# Recognition of a DUF2442 protein by an antibody Fv

The target was a DUF2442 domain-containing protein from Clostridium perfringens, possibly a single domain of the full protein.

Target sequence: MSHIFLGVAPLDGYLLKFYLNSGGFALLDMKPFLEQGDFIILKDLKLFKTVKLDELQGIEWDSVNLSLSRDTIIANMY

Starting antibody Fv: VH: QVQLQQSGAELMKPGASVKISCKSTGYTFTGYSMEWIKQRPGHGLEWIGEIYPGSGDTNYNEKFKGKATFTADTSSNTAYMQLSSLTFEDSAVYYCARGPHKYSGSPLLYWGQGTSVTVSS VL: DIVMTQSPSSLSASLGGRVTITCKASQDISDRLGWYQHRPGKGPRLLIHYSNIRAPGIPSRFSGGGSGRDYSFNISNLEPEDIATYYCLQWKSPRTFGGGTKLEIK

The site spanned the target's strand residues Asn65 to Leu68, the helical residues Asp38, Phe39, Arg70 and Asp71, a stretch from Glu55 to Asp62, and the N-terminus. Numbering runs sequentially along each chain; antibody residues are marked VH or VL, and the others belong to the target. All structures and outcomes were computed, and none was confirmed by experiment.

## The Glu55–Leu56 patch and its surroundings

The first step was VH L109V + VL P56V. VH Leu109, in CDR-H3, rested on Glu55 and Leu56, while VL Pro56, in CDR-L2, grazed Glu55. The variant ranked far lower than the start and could not be reliably placed on the target. Valine's shorter reach or the loss of proline's rigidity may have been responsible.

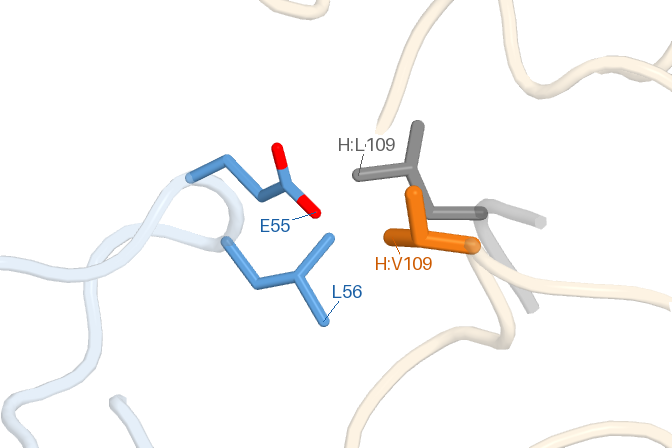
VH L109V beside Glu55 and Leu56, with the old side chain gray, the new one orange and target residues blue. These views use one predicted model apiece and draw its polar contacts as dashes; a bond that most other predictions lack is treated as absent in the text.

VH Y103W enlarged a CDR-H3 ring that lightly touched Asp38 and Phe39. The ranking hardly moved, and the tyrosine stayed. Tryptophan only brushed Phe39 and Thr72, so its extra surface apparently went unused.

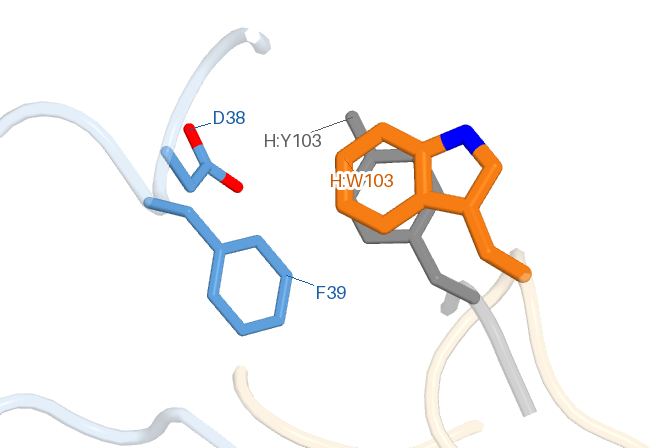
VH Y103W near Asp38 and Phe39.

VH T28A trimmed a CDR-H1 threonine that lay against Asn65. This too ranked level with the start and was not kept. Alanine made only faint contact, and VH His101 also stopped packing on Asn65, suggesting that this packing contributed little.

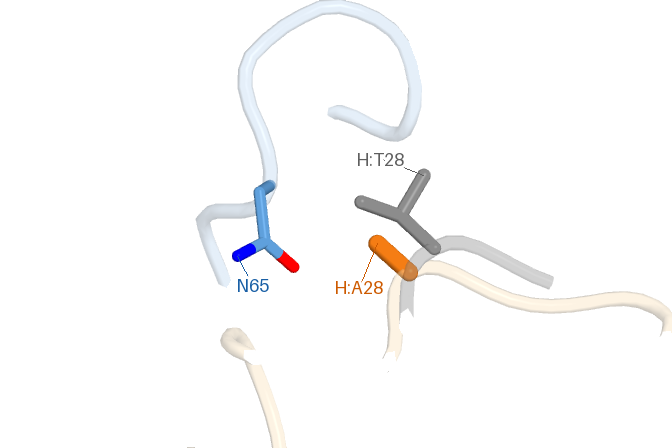
VH T28A beside Asn65.

In CDR-L2, VL I53V shortened a side chain set against Gln57 and Arg70. The variant ranked worse, with no dependable docking. Isoleucine's additional carbon probably helped it reach the nonpolar stems of those residues.

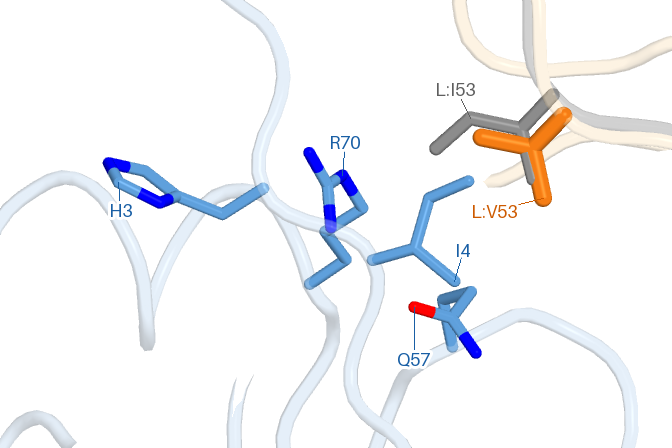
VL I53V among His3, Ile4, Gln57 and Arg70.

Next came VH G105N + P107A, both in CDR-H3. The glycine skimmed Ser69 and Asp71, and the proline leaned on Leu56. The modelled interaction got stronger, making this the best design so far. Both new residues touched the target only lightly, but VH Tyr103 now packed on Phe39. The loop may have settled differently, though neither replacement could be credited alone.

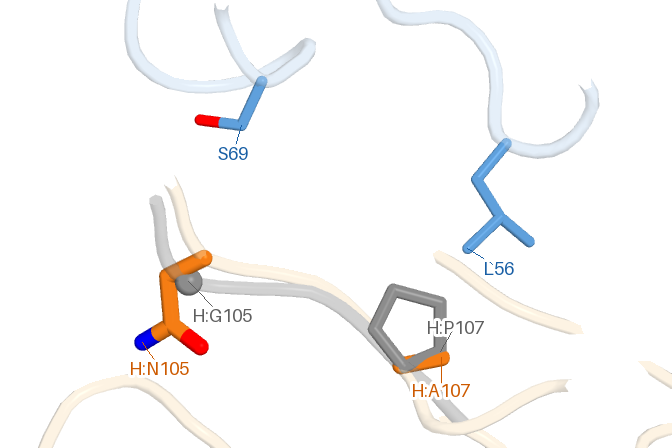
VH G105N + P107A with Leu56 and Ser69.

VH L109R put a positive charge in place of the leucine covering Glu55 and Leu56. It ranked far below the best design so far and yielded no trustworthy complex. Although arginine can pair with glutamate, the position seemed to need a nonpolar partner for Leu56.

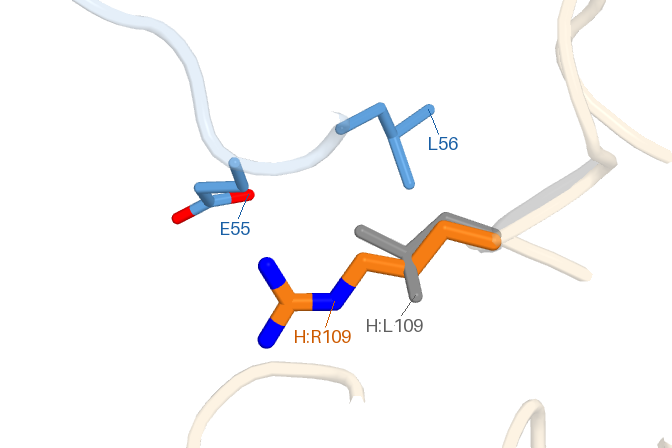
VH L109R beside Glu55 and Leu56.

## CDR-H1 and CDR-L2 on either side of the site

VH G31S + VL R54L changed a CDR-H1 glycine just within reach of Asn65 and a CDR-L2 arginine with no lasting target contact. The pair ranked lower. The serine packed against Asn65 and hydrogen-bonded to it, while the leucine stayed clear of the target, so the contacts did not explain the decline.

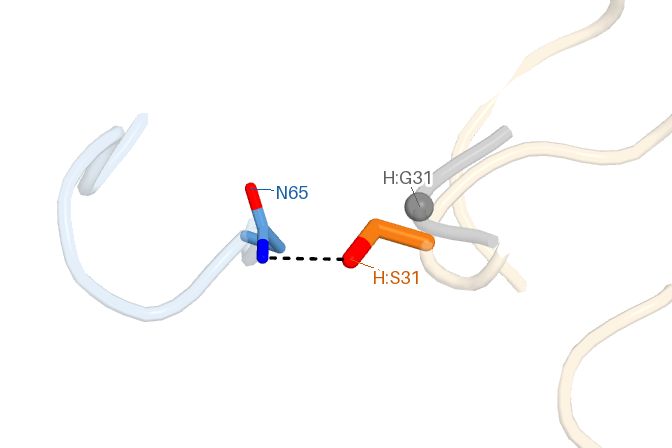
VH G31S beside Asn65.

VH L109G + VL I53P altered the leucine over Glu55 and Leu56 and the isoleucine against Gln57 and Arg70. The modelled interaction became much weaker, and the binding geometry was uncertain. Glycine removes the side chain and proline constrains the backbone; either could have undone a nonpolar contact.

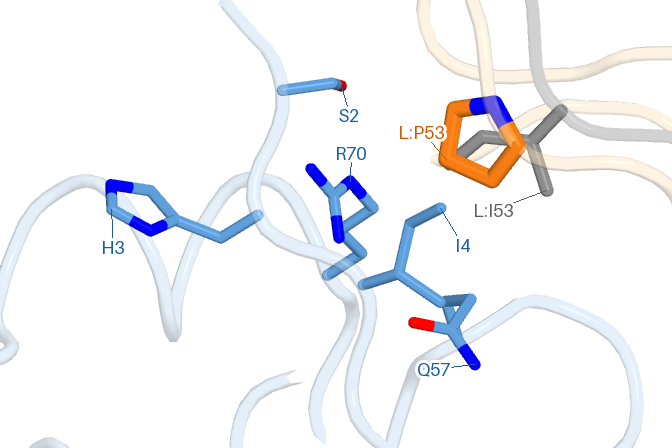
VL I53P among Ser2, His3, Ile4, Gln57 and Arg70.

VH G31S was then tried alone, again replacing the glycine at the fringe of Asn65. It ranked worse, showing that the serine was enough to cause a decline. The hydrogen bond to Asn65 reappeared, but perhaps did not repay the cost of displacing water or restricting the backbone.

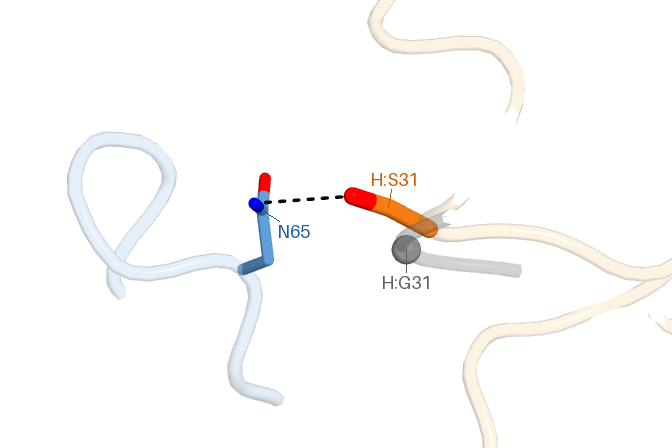
VH G31S as a single replacement, with Asn65.

VL N52S shortened the CDR-L2 asparagine that hydrogen-bonded to Ser2. The design slipped in rank. Serine kept a bond to the same partner, leaving no evident cause in the contacts.

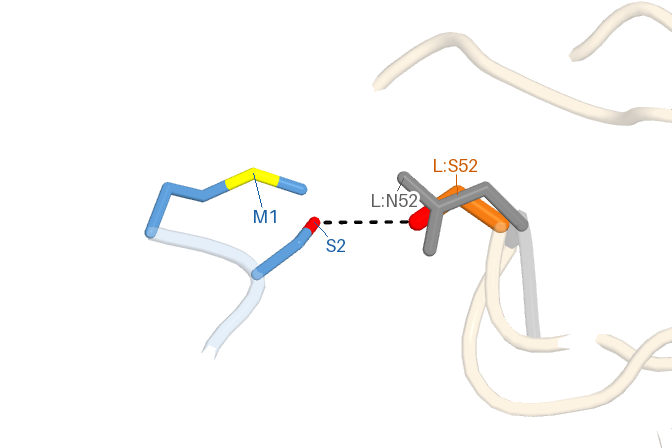
VL N52S near Met1 and Ser2.

## Along the target from Asn65 to Asp71

VH H101V + S104Y changed two CDR-H3 residues. The histidine lay along Asn65, Leu66 and Ser67 and bonded to the Asn65 backbone; the serine bonded to the Ser69 backbone. The result ranked far worse. Valine reached only Ser67, the new tyrosine packed on Leu68, Ser69 and Thr72, and VH Tyr103 lost its packing on Asp38 and Phe39. The added bulk apparently could not make up for these losses and the two backbone bonds.

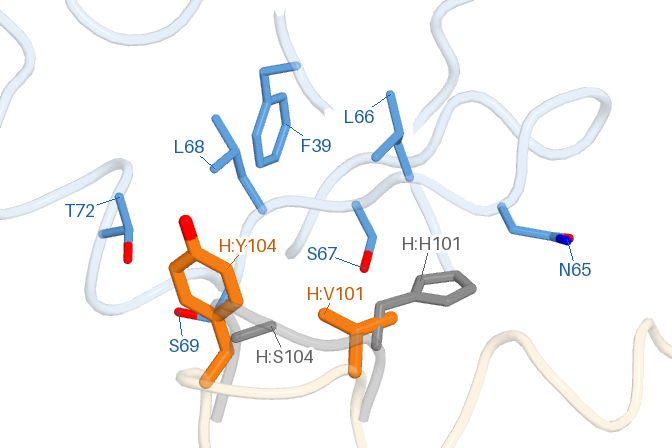
VH H101V + S104Y with Phe39, Asn65 to Ser69, and Thr72.

VH S104T + VL N52K replaced the hydrogen-bond partners of the Ser69 backbone and of Ser2. A steep fall in rank followed. Threonine kept the backbone bond and added another to Ser69, and VH Thr28 gained one to Asn65. However, lysine merely brushed Met1 and Ser2, and VH Tyr110 stopped packing on Glu55. The lost Ser2 bond was a plausible cause, but was not isolated.

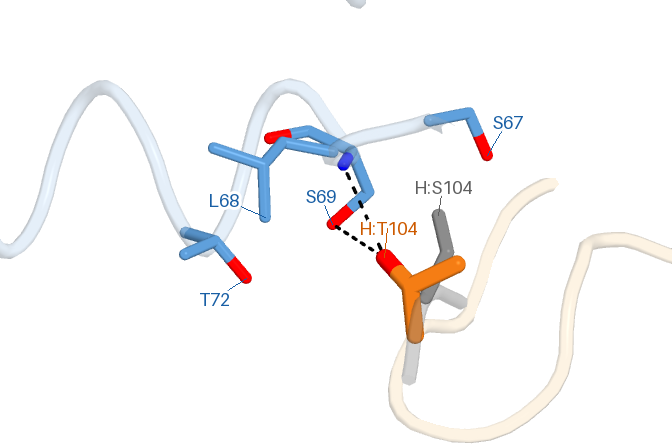
VH S104T with Ser67, Leu68, Ser69 and Thr72.

In VL Y50Q + W91F, the CDR-L2 tyrosine had packed on Arg70 and Asp71 and bonded to the latter, whereas the CDR-L3 tryptophan had no persistent target contact. The variant ranked much lower, with no convincing placement. Losing the ring against Arg70 seemed the likelier cause, although the tryptophan may have supported neighboring loops.

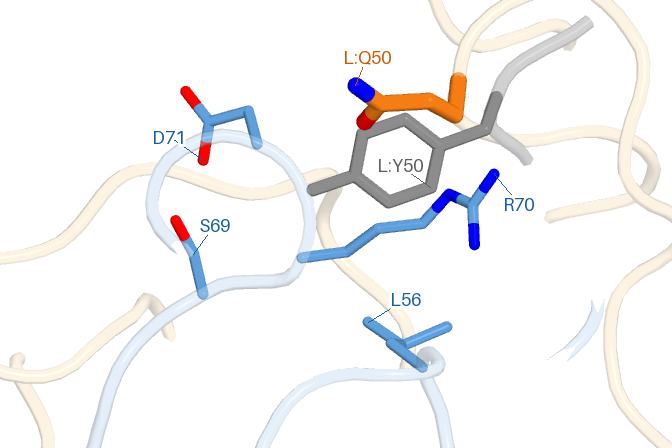
VL Y50Q with Leu56, Ser69, Arg70 and Asp71.

VL D31P replaced a CDR-L1 aspartate that did not regularly touch the target. It ranked higher and became the best design so far. Proline packed on Asp71, while VL Arg32 lost its packing there and VL Ile53 its packing on Gln57. Removing a negative charge near Asp71 probably helped, as might a stiffer loop.

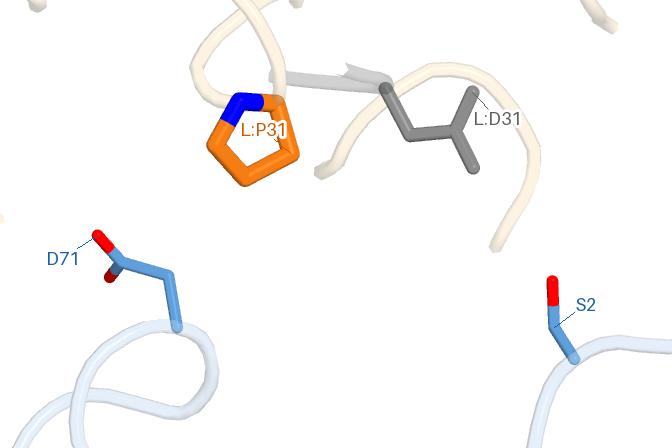
VL D31P with Ser2 and Asp71.

## The acidic residues and neighboring aromatic contacts

VH H101R lengthened the residue lying along Asn65, Leu66 and Ser67. The modelled interaction strengthened, and the replacement was carried forward. Arginine preserved that packing, hydrogen-bonded to Asn65 and formed salt bridges with Glu60 and Asp62. VH Tyr103 gained a bond to the Asp38 backbone, while VH Tyr32 lost one to Asp62. A long, positively charged side chain apparently suited both the strand and the acids beyond it.

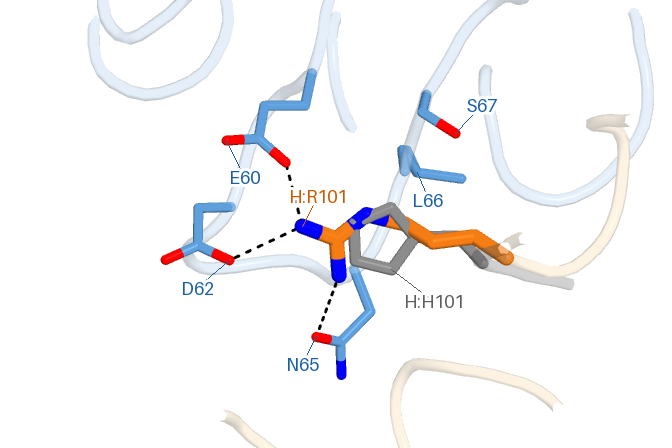
VH H101R with Glu60, Asp62, Asn65, Leu66 and Ser67.

VH G31T + VL H49W enlarged the glycine bordering Asn65 and a framework histidine resting on Leu56. The ranking dropped sharply, and no reliable complex emerged. Threonine may have shared serine's drawback at that position, or tryptophan may have crowded Leu56.

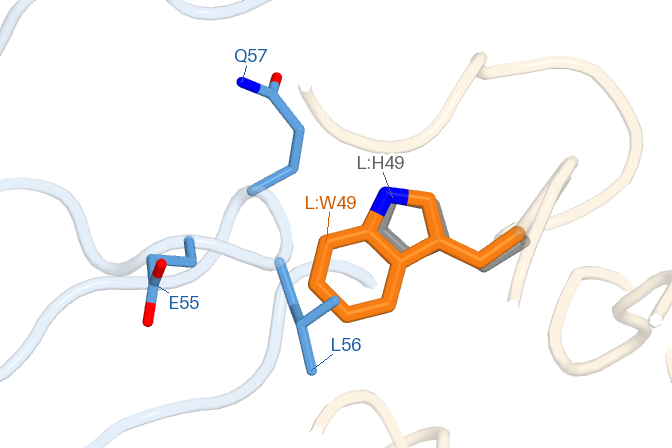
VL H49W, laid onto the earlier design's pose, with Glu55, Leu56 and Gln57.

VH R101Y + Y103H exchanged the arginine bridging Glu60 and Asp62 and the tyrosine that bonded to the Asp38 backbone and packed on Asp38, Phe39 and Leu66. The modelled interaction was far weaker. The new tyrosine kept the strand packing and bonded to Asp62, and VH Tyr32 bonded to Glu60, but the salt bridges were gone and histidine only grazed Asp38. Neutral hydrogen bonds seemed poor compensation for the lost charge pairing and aromatic contact.

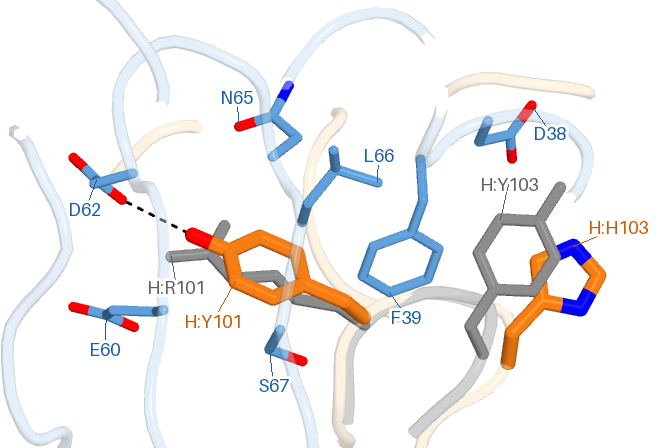
VH R101Y + Y103H with Asp38, Phe39, Glu60, Asp62 and Asn65 to Ser67.

VL Y50W widened the ring lying on Arg70 and Asp71. The rank was essentially unchanged, and tyrosine was retained. Tryptophan kept both contacts and added a bond to the Leu56 backbone, suggesting that either ring served this surface.

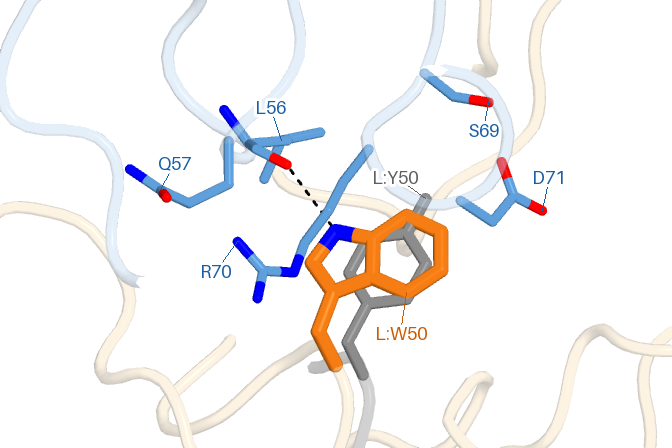
VL Y50W with Leu56, Gln57, Ser69, Arg70 and Asp71.

## The interface as a whole

The best design overall combined VH H101R + G105N + P107A with VL D31P. It ranked far above the start, and its interface was predicted with confidence.

Final sequence: VH: QVQLQQSGAELMKPGASVKISCKSTGYTFTGYSMEWIKQRPGHGLEWIGEIYPGSGDTNYNEKFKGKATFTADTSSNTAYMQLSSLTFEDSAVYYCARGPRKYSNSALLYWGQGTSVTVSS VL: DIVMTQSPSSLSASLGGRVTITCKASQDISPRLGWYQHRPGKGPRLLIHYSNIRAPGIPSRFSGGGSGRDYSFNISNLEPEDIATYYCLQWKSPRTFGGGTKLEIK

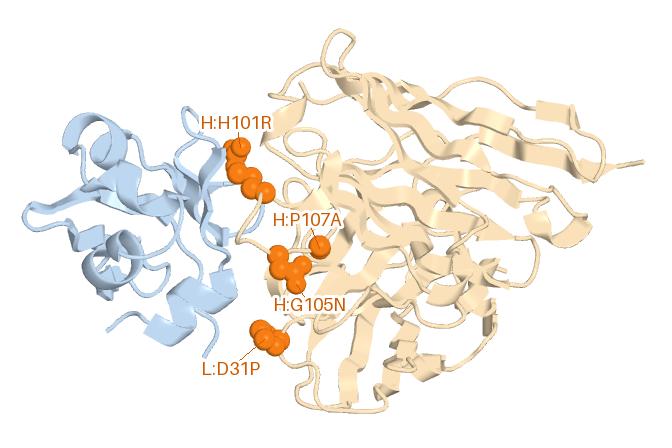
The final complex, with the target pale blue, the antibody pale orange and the changed side chains as orange spheres.

The predictions favored a long cation, VH Arg101, running along Asn65 to Ser67 and reaching Glu60 and Asp62, with the aromatic VH Tyr103 against Asp38 and Phe39. They favored full-length aliphatic side chains at VH Leu109, over Glu55 and Leu56, and at VL Ile53, against Ile4, Gln57 and Arg70. Around Arg70 and Asp71, they preferred tyrosine or tryptophan at VL 50 and proline over aspartate at VL 31, beside the salt bridge from VL Arg32. VL Asn52 bonding to Ser2, VH Tyr110 bonding to Glu55, and VL His49 and Pro56 packing on Leu56 and Glu55 completed the interface.

The changes to avoid, by these predictions, were charge at VH 109, shortening VL Ile53 or Asn52, and adding a side chain at VH Gly31. Paired replacements also cautioned against shrinking VH Leu109 or enlarging VH Ser104 and VL His49. An extra hydrogen bond alone did not assure a stronger modelled interaction; the predictions favored matched charges and preserved nonpolar packing.